# Interface replacements in a minibinder against a RiboL-PSP-HEPN domain-containing protein

The starting design is a 64-residue minibinder that lies across a largely helical surface of its target, a RiboL-PSP-HEPN domain-containing protein from Bacillota.

Starting design: MKGKATAKDAKRLIKALQDVLTGEDRKFFTEKQLEAFRELIEELKKFRPKQRKKEAKEKGLSGN

Target: MNGRYEQIINDTHEELNSIKKWINSGNQFDSKSRYLISYAVIKSSGTVEVVYKSIIFDALVEGTTQETKTYLEKMIIDSSSNPNTGNMSQMLQQISPEWRTEFDDKVNKSGEKDKLNSLVKLRNDFAHGTNITASIDTVIKYVKSAKKILDILADTVK

Modelled complex:
């Protein structure tokens, strides 16, 4: 069921659009605008992480025992993985080499890999003390590419 | 209206920033950045949509 994932992603887009509108309301040179873009990167990367883990967890959890659900929660939901395409592929490899093959092929054909991975790089750079110089429009563009990759993931694990 | 922030946008941003200040994402921000977010929340509470484009385009015909 994709409705919950769609809502989480759409809520993030609404936040990003509100940030963009605030910046464009005469605030482009206010230092708080840069801090809002840093928030945008953190929120967007977190959204991708929650959604990709949920997609894989939901594909595995149906029809399992409670003990298995608890284990899968620990291994997937509670894992500490950055939401780049490499980590998604590695998680799929541990579950189904066939899922990984399909995912990697579709992601490569989509041409969206570099934009998602750039979002994760911005997040990692910020966490290591590097100021974010990307525009809010760049962050919005990266989230749109991330959504396309999440759609590929969801289609792959159906 | 040319994509300028509205009162609804301000309310959304207030909620988002309040959630940062009270949630787990707080750890990603310095105290300076968190204080800036508190200041921004107070600015957003006072936010009034601007009408400058409408008034400027009307060329101030009925100005005092």
């Amino acid at each position: 069921m994709n409705g919950r994932y769609e809502q989480i992603i759409n809520d993030t887009h609404e936040e990003l659009n509100s940030i963009k509108k605030w910046i464009n309301s005469g605030n482009q040179f206010d230092s708080k605008s840069r801090y809002l873009i840093s928030y945008a990167v953190i929120k967007s990367s977190g959204t991708v992480e929650v959604v990709y883990k949920s997609i894989i967890f939901d594909a595995l959890v149906e029809g399992t025992t409670q003990e298995t659900k608890t284990y899968l929660e620990k291994m997937i939901i509670d894992s500490s993985s950055n939401p780049n395409t490499g980590n998604m592929s590695q998680m799929l490899q541990q579950i189904s080499p066939e899922w990984r093959t399909e995912f990697d092929d579709k992601v490569n054909k989509s041409g969206e890999k570099d934009k998602l991975n750039s979002l994760v790089k911005l997040r990692n750079d910020f966490a290591h003390g590097t100021n974010i110089t990307a525009s809010i429009d760049t962050v919005i563009k990266y989230v749109k590419s991330a959504k396309k990759i999440l759609d590929i993931l969801a289609d792959t694990v159906k | 209206m040319k994509g300028k922030a509205t009162a609804k946008d301000a309310k959304r941003l207030i909620k988002a920033l309040q959630d940062v200040l009270t949630g787990e994402d707080r750890k990603f921000f310095t105290e300076k950045q968190l204080e800036a977010f508190r200041e921004l929340i107070e600015e957003l509470k006072k936010f009034r949509p601007k009408q400058r484009k409408k008034e400027a385009k009307e060329k101030g015909l009925s100005g005092n």

The binder's N-terminal loop hydrogen-bonds to target Lys21, Asn24 and Ser25, and helix 1 reaches from target Glu14 and Ser18 across to Tyr39. Binder Phe28, in helix 2, and Phe29, in the following loop, sit against a patch that includes target Ile42 and Phe126. Helix 3 covers target Trp22, Lys32, Tyr35 and Leu36.

All structures and binding outcomes described here are computed, not measured. Each design is compared with its parent, the best design up to that point.

## R12W and F29L

In helix 1, Arg12 forms a salt bridge with target Glu14, touches Glu15 and hydrogen-bonds to Ser18. Binder Phe29 rests against target Ser38, Tyr39 and Phe126. Incorporating R12W and F29L is predicted to reduce affinity sharply. No reliable binding mode emerges, and the loss of either the charge pair or the phenyl ring could be responsible.

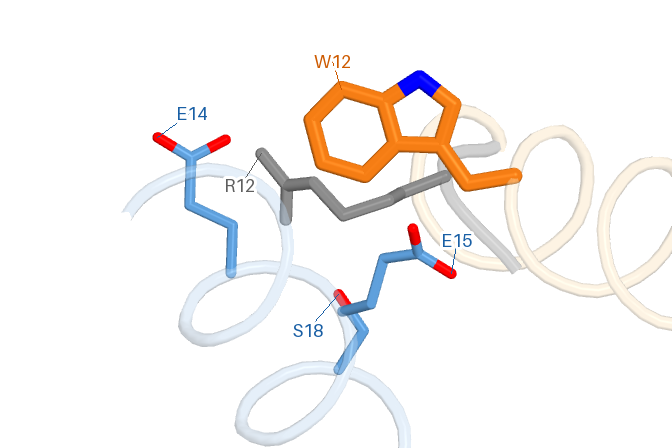
R12W beside target Glu14, Glu15 and Ser18, with the old side chain gray, the new one orange and target residues blue. Throughout, dashed lines are the polar contacts of just the one model drawn; the text goes by what most predictions agree on, which may be fewer bonds.

## F29V and L40A

This design replaces loop residue Phe29 together with Leu40, which extends from helix 3 to target Trp22, Lys32 and Leu36. Scored against the target, it shows a large loss in predicted affinity. The binder cannot be placed with confidence, plausibly because two hydrophobic contacts shrink at once.

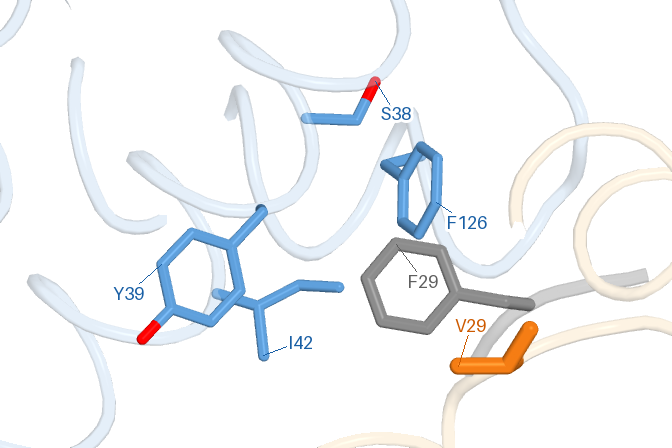
F29V with target Ser38, Tyr39, Ile42 and Phe126.

## D9N and F28L

Asp9, in helix 1, hydrogen-bonds to target Ser18 and pairs with Lys21, while binder Phe28 contacts target Ile42 and Arg123. As far as modelled binding goes, D9N with F28L is strongly detrimental. The pose is uncertain. Asparagine gives up the salt bridge and leucine the aromatic face, and either may matter.

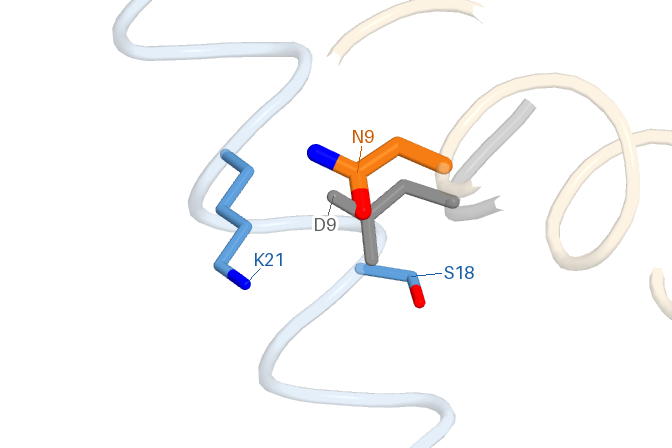
D9N with target Ser18 and Lys21.

## R12I and L17G

Both replacements fall in helix 1, where Arg12 engages target Glu14, Glu15 and Ser18, and Leu17 touches target Leu36. As a result of the pair, predicted affinity decreases. Ile12 meets the same three residues without the polar bonds, and Gly17 makes no lasting contact. A new salt bridge from binder Lys8 to target Glu14 and wider packing by binder Phe28 apparently fail to compensate.

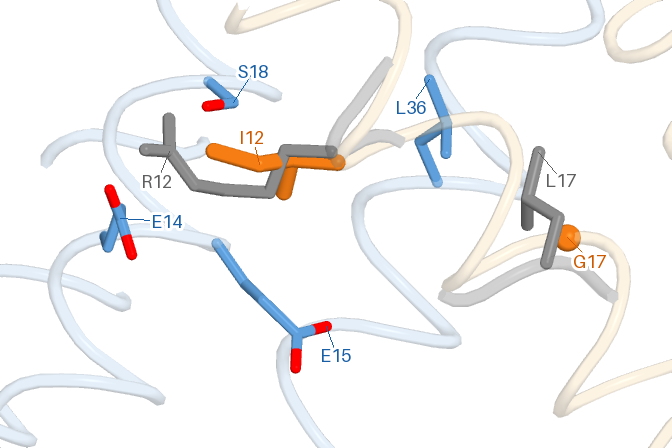
R12I and L17G with target Glu14, Glu15, Ser18 and Leu36.

## A16V and K32R

Binder Ala16, in helix 1, sits against target Tyr39, and binder Lys32, in helix 3, only grazes target Tyr35. Incorporating A16V and K32R is expected to reduce affinity. Arg32 stays peripheral, while Val16 adds a contact with target Glu15 and binder Leu17 leaves target Leu36. The branched valine may hold helix 1 slightly off the surface.

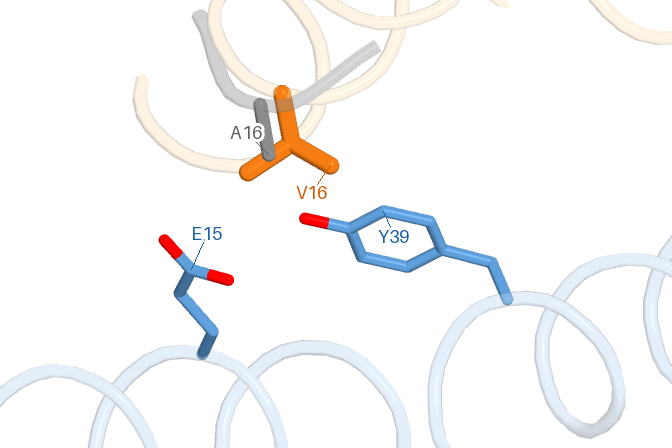
A16V with target Glu15 and Tyr39.

## A36E and F37Y

Ala36 and Phe37, in helix 3, both touch target Tyr35, and Ala36 also meets target Lys32. The variant carrying A36E and F37Y shows a large loss in computed affinity. There is no dependable pose to inspect, but both replacements bring polar groups to a contact that may need to stay nonpolar.

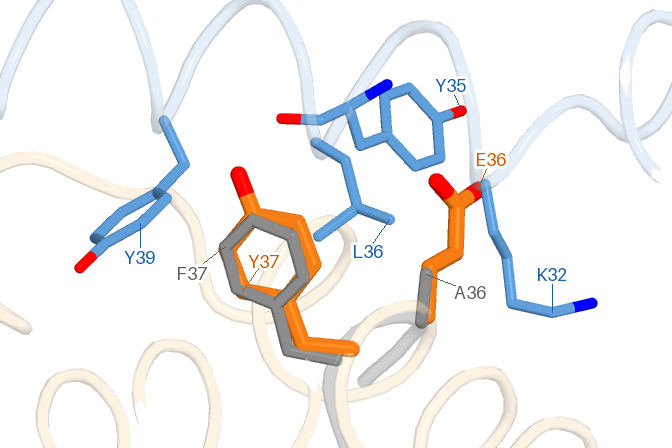
F37Y and A36E laid onto the parent's pose, with target Lys32, Tyr35, Leu36 and Tyr39.

## F28E and F29A

The binder's adjacent phenylalanines together cover target Ser38, Tyr39, Ile42, Arg123 and Phe126. For predicted binding, replacing them with glutamate and alanine is highly detrimental. No convincing complex forms, probably because removing both rings strips away much of the buried surface.

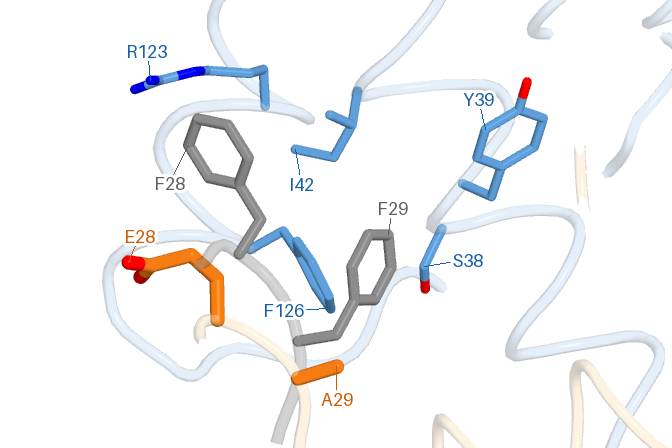
F28E and F29A laid onto the parent's pose, with target Ser38, Tyr39, Ile42, Arg123 and Phe126.

## K4Q and A16K

Lys4, in the N-terminal loop, hydrogen-bonds to the backbone of target Asn24, and Ala16 faces target Tyr39. With K4Q and A16K, modelled affinity decreases steeply. Gln4 keeps that bond and adds one to target Ser25. Lys16 pairs with target Asp11 but leaves Tyr39 and approaches the like charge of target Lys43. Together with A16V, this suggests that position 16 suits a small side chain.

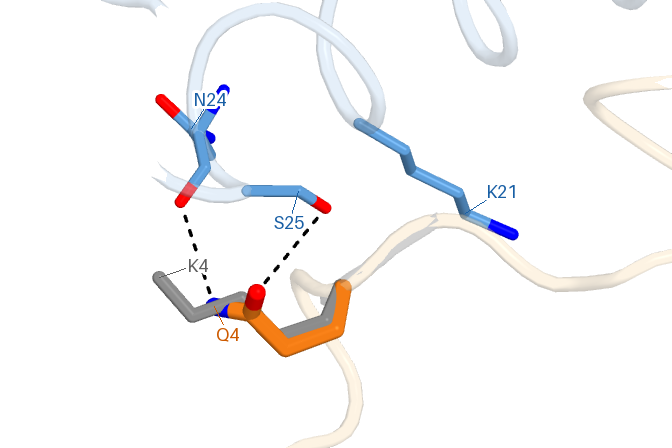
K4Q with target Lys21, Asn24 and Ser25.

## D9M and F37Y

Binder Asp9 makes polar bonds to target Ser18 and Lys21, and binder Phe37 leans on target Tyr35. Incorporating D9M and F37Y is predicted to lower affinity greatly. The binding mode is unresolved. Methionine cannot reproduce the aspartate's bonds, although F37Y, also present in an earlier large loss, may contribute.

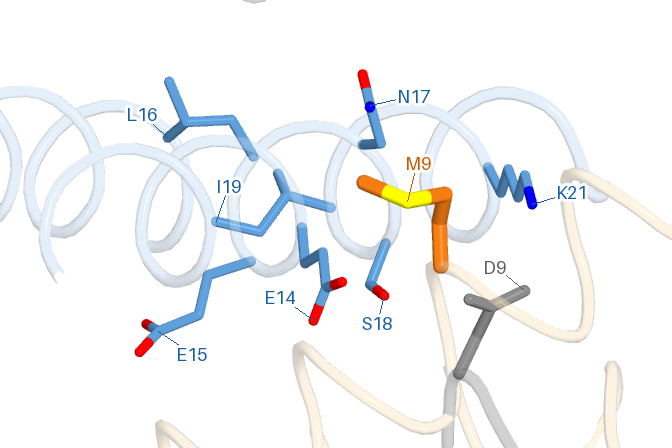
D9M laid onto the parent's pose, with target residues including Glu14, Ser18 and Lys21.

## A5I and Q33I

Loop residue Ala5 touches target Lys21 and hydrogen-bonds through its backbone to Lys21 and Ser25. Gln33, in helix 3, contacts target Tyr35. Scored against the target, the double isoleucine variant shows a gain in predicted affinity and becomes the parent.

Ile5 lies against target Lys21 and Trp22, Ile33 spans target Tyr35 and Phe126, and binder Phe29 now reaches target Ile42. The loop's hydrogen bonds disappear, as do contacts from binder Leu13 and Leu44 to Trp22. New nonpolar packing against aromatic rings seems to outweigh these losses, though neither replacement can be credited alone.

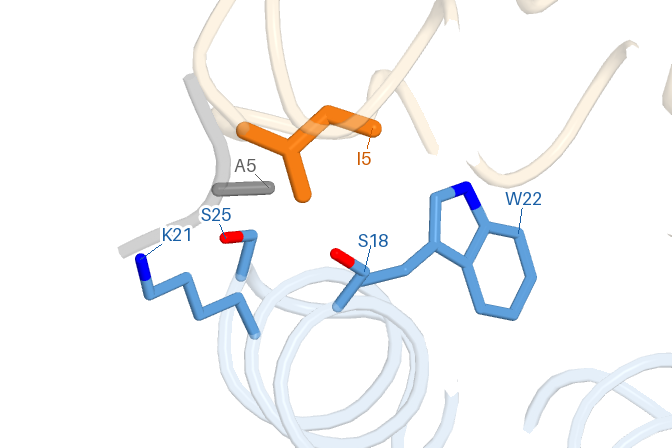
A5I with target Ser18, Lys21, Trp22 and Ser25.

## F29M and F37L

In the new parent, Phe29 contacts target Ser38, Tyr39, Ile42 and Phe126, and Phe37 still meets target Tyr35. As far as computed binding goes, F29M with F37L is strongly detrimental, leaving no trustworthy pose. Both new residues are hydrophobic, so ring shape probably matters at one or both positions.

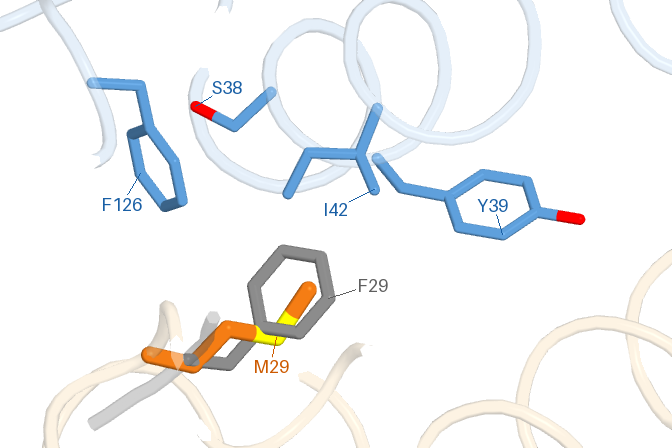
F29M with target Ser38, Tyr39, Ile42 and Phe126.

## I33L and A36V

Along helix 3, Ile33 touches target Tyr35 and Phe126, and Ala36 touches target Lys32 and Tyr35. As a result of I33L and A36V, predicted affinity falls sharply. Both positions keep their partners, and binder Phe29 loses only target Ser38, so the contacts do not explain the size of the drop.

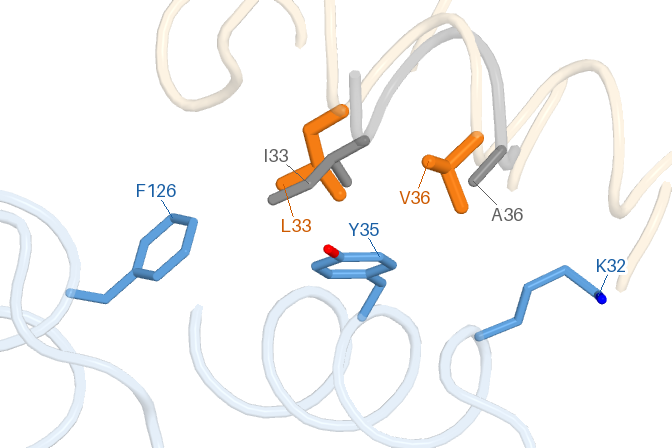
I33L and A36V with target Lys32, Tyr35 and Phe126.

## I5L and K32E

Binder Ile5 rests on target Lys21 and Trp22, while binder Lys32 makes only glancing contact with target Tyr35. Incorporating I5L and K32E is predicted to boost affinity, and this design, which retains Ile33, becomes the parent. Leu5 keeps the same partners, and Glu32 hydrogen-bonds to Tyr35. A carboxylate suits the tyrosine hydroxyl and may explain the gain, although a better fit by leucine is also possible.

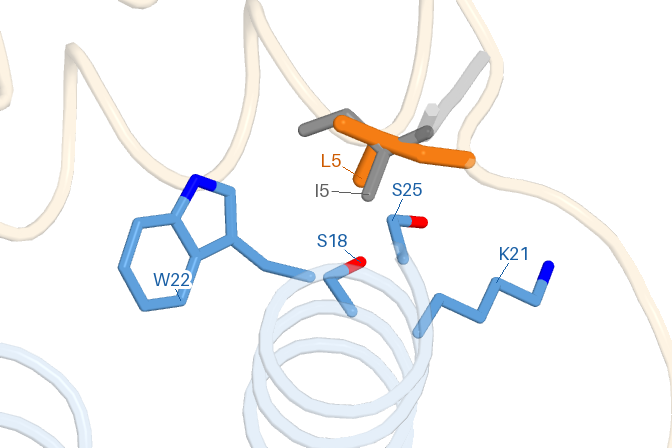
I5L with target Ser18, Lys21, Trp22 and Ser25.

## K4W and L5R

In the parent's N-terminal loop, Lys4 brushes target Lys21, and Leu5 covers target Lys21 and Trp22. The variant with K4W and L5R shows a large loss in modelled affinity. Neither new residue holds a stable contact, and binder Leu13 loses target Ser18. Arginine may be repelled by Lys21, releasing the loop.

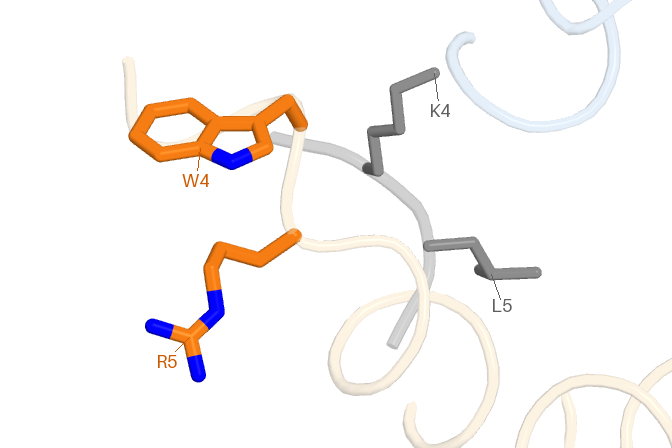
L5R and K4W, with the parent laid onto the new pose and no target residue near enough to draw.

## K2D and E32L

Loop residue Lys2 scarcely reaches target Lys21, whereas Glu32 hydrogen-bonds to target Tyr35. For predicted binding, K2D with E32L is highly detrimental. No pose is well defined. Leucine cannot make the bond to Tyr35, which may be the cause, but the charge reversal at position 2 cannot be excluded.

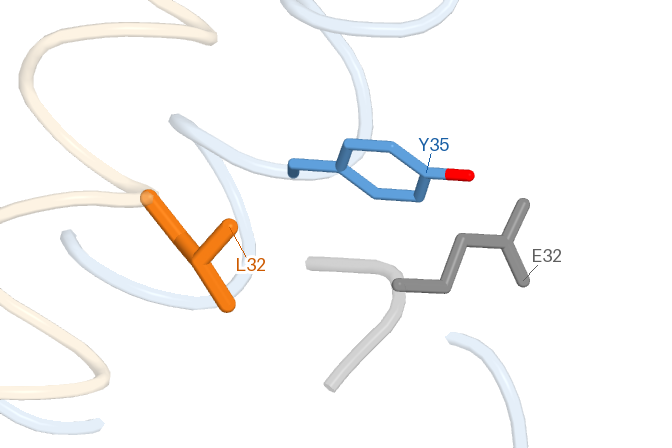
E32L laid onto the parent's pose, with target Tyr35.

## L5R and L40F

Binder Leu5 touches target Lys21 and Trp22, and binder Leu40 touches target Trp22, Lys32 and Leu36. As a result of L5R and L40F, expected affinity decreases greatly, and the binder's placement becomes unreliable. Arginine again appears ill suited beside Lys21, and phenylalanine may crowd the space around Trp22.

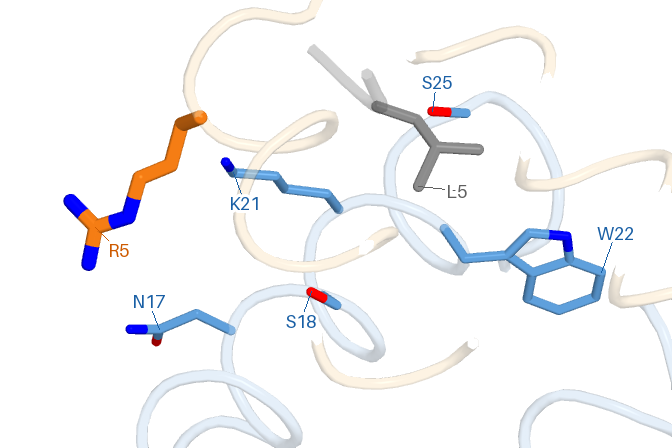
L5R laid onto the parent's pose, with target Asn17, Ser18, Lys21, Trp22 and Ser25.

## A5L, K32E and Q33I combined

The best design is the one produced by I5L and K32E. It differs from the start by A5L, K32E and Q33I, is predicted to bind far better, and has a confidently modelled interface.

Final design: MKGKLTAKDAKRLIKALQDVLTGEDRKFFTEEILEAFRELIEELKKFRPKQRKKEAKEKGLSGN

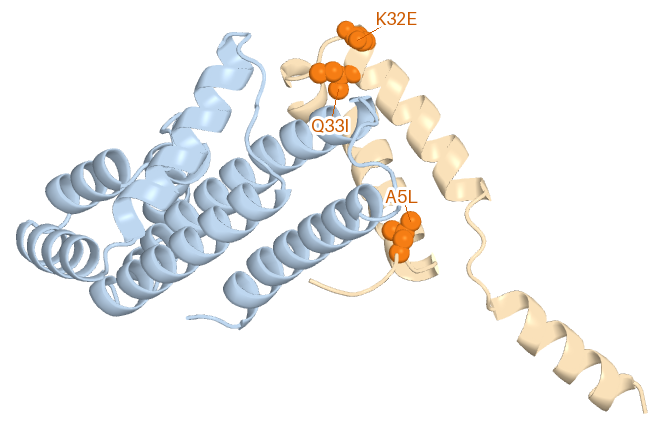
The final complex, with the target pale blue, the binder pale orange and the side chains that differ from the start as orange spheres.

Because replacements come in pairs, preferences at single positions remain inferences. The predictions favor a hydrophobic core on the binder: Phe28 and Phe29 over the patch around target Ile42 and Phe126, Ile33 and Phe37 against target Tyr35, and Leu40 with leucine or isoleucine at position 5 against target Trp22. Around this core they favor matched polar partners, with Asp9 for target Ser18 and Lys21, Arg12 for target Glu14, and Glu32 for target Tyr35.

The predictions disfavor replacing any of the three core phenylalanines, even conservatively, enlarging the alanines at binder positions 16 and 36, or making Leu40 smaller or bulkier. They also argue against arginine at position 5 and against removing the charges at positions 9, 12 and 32.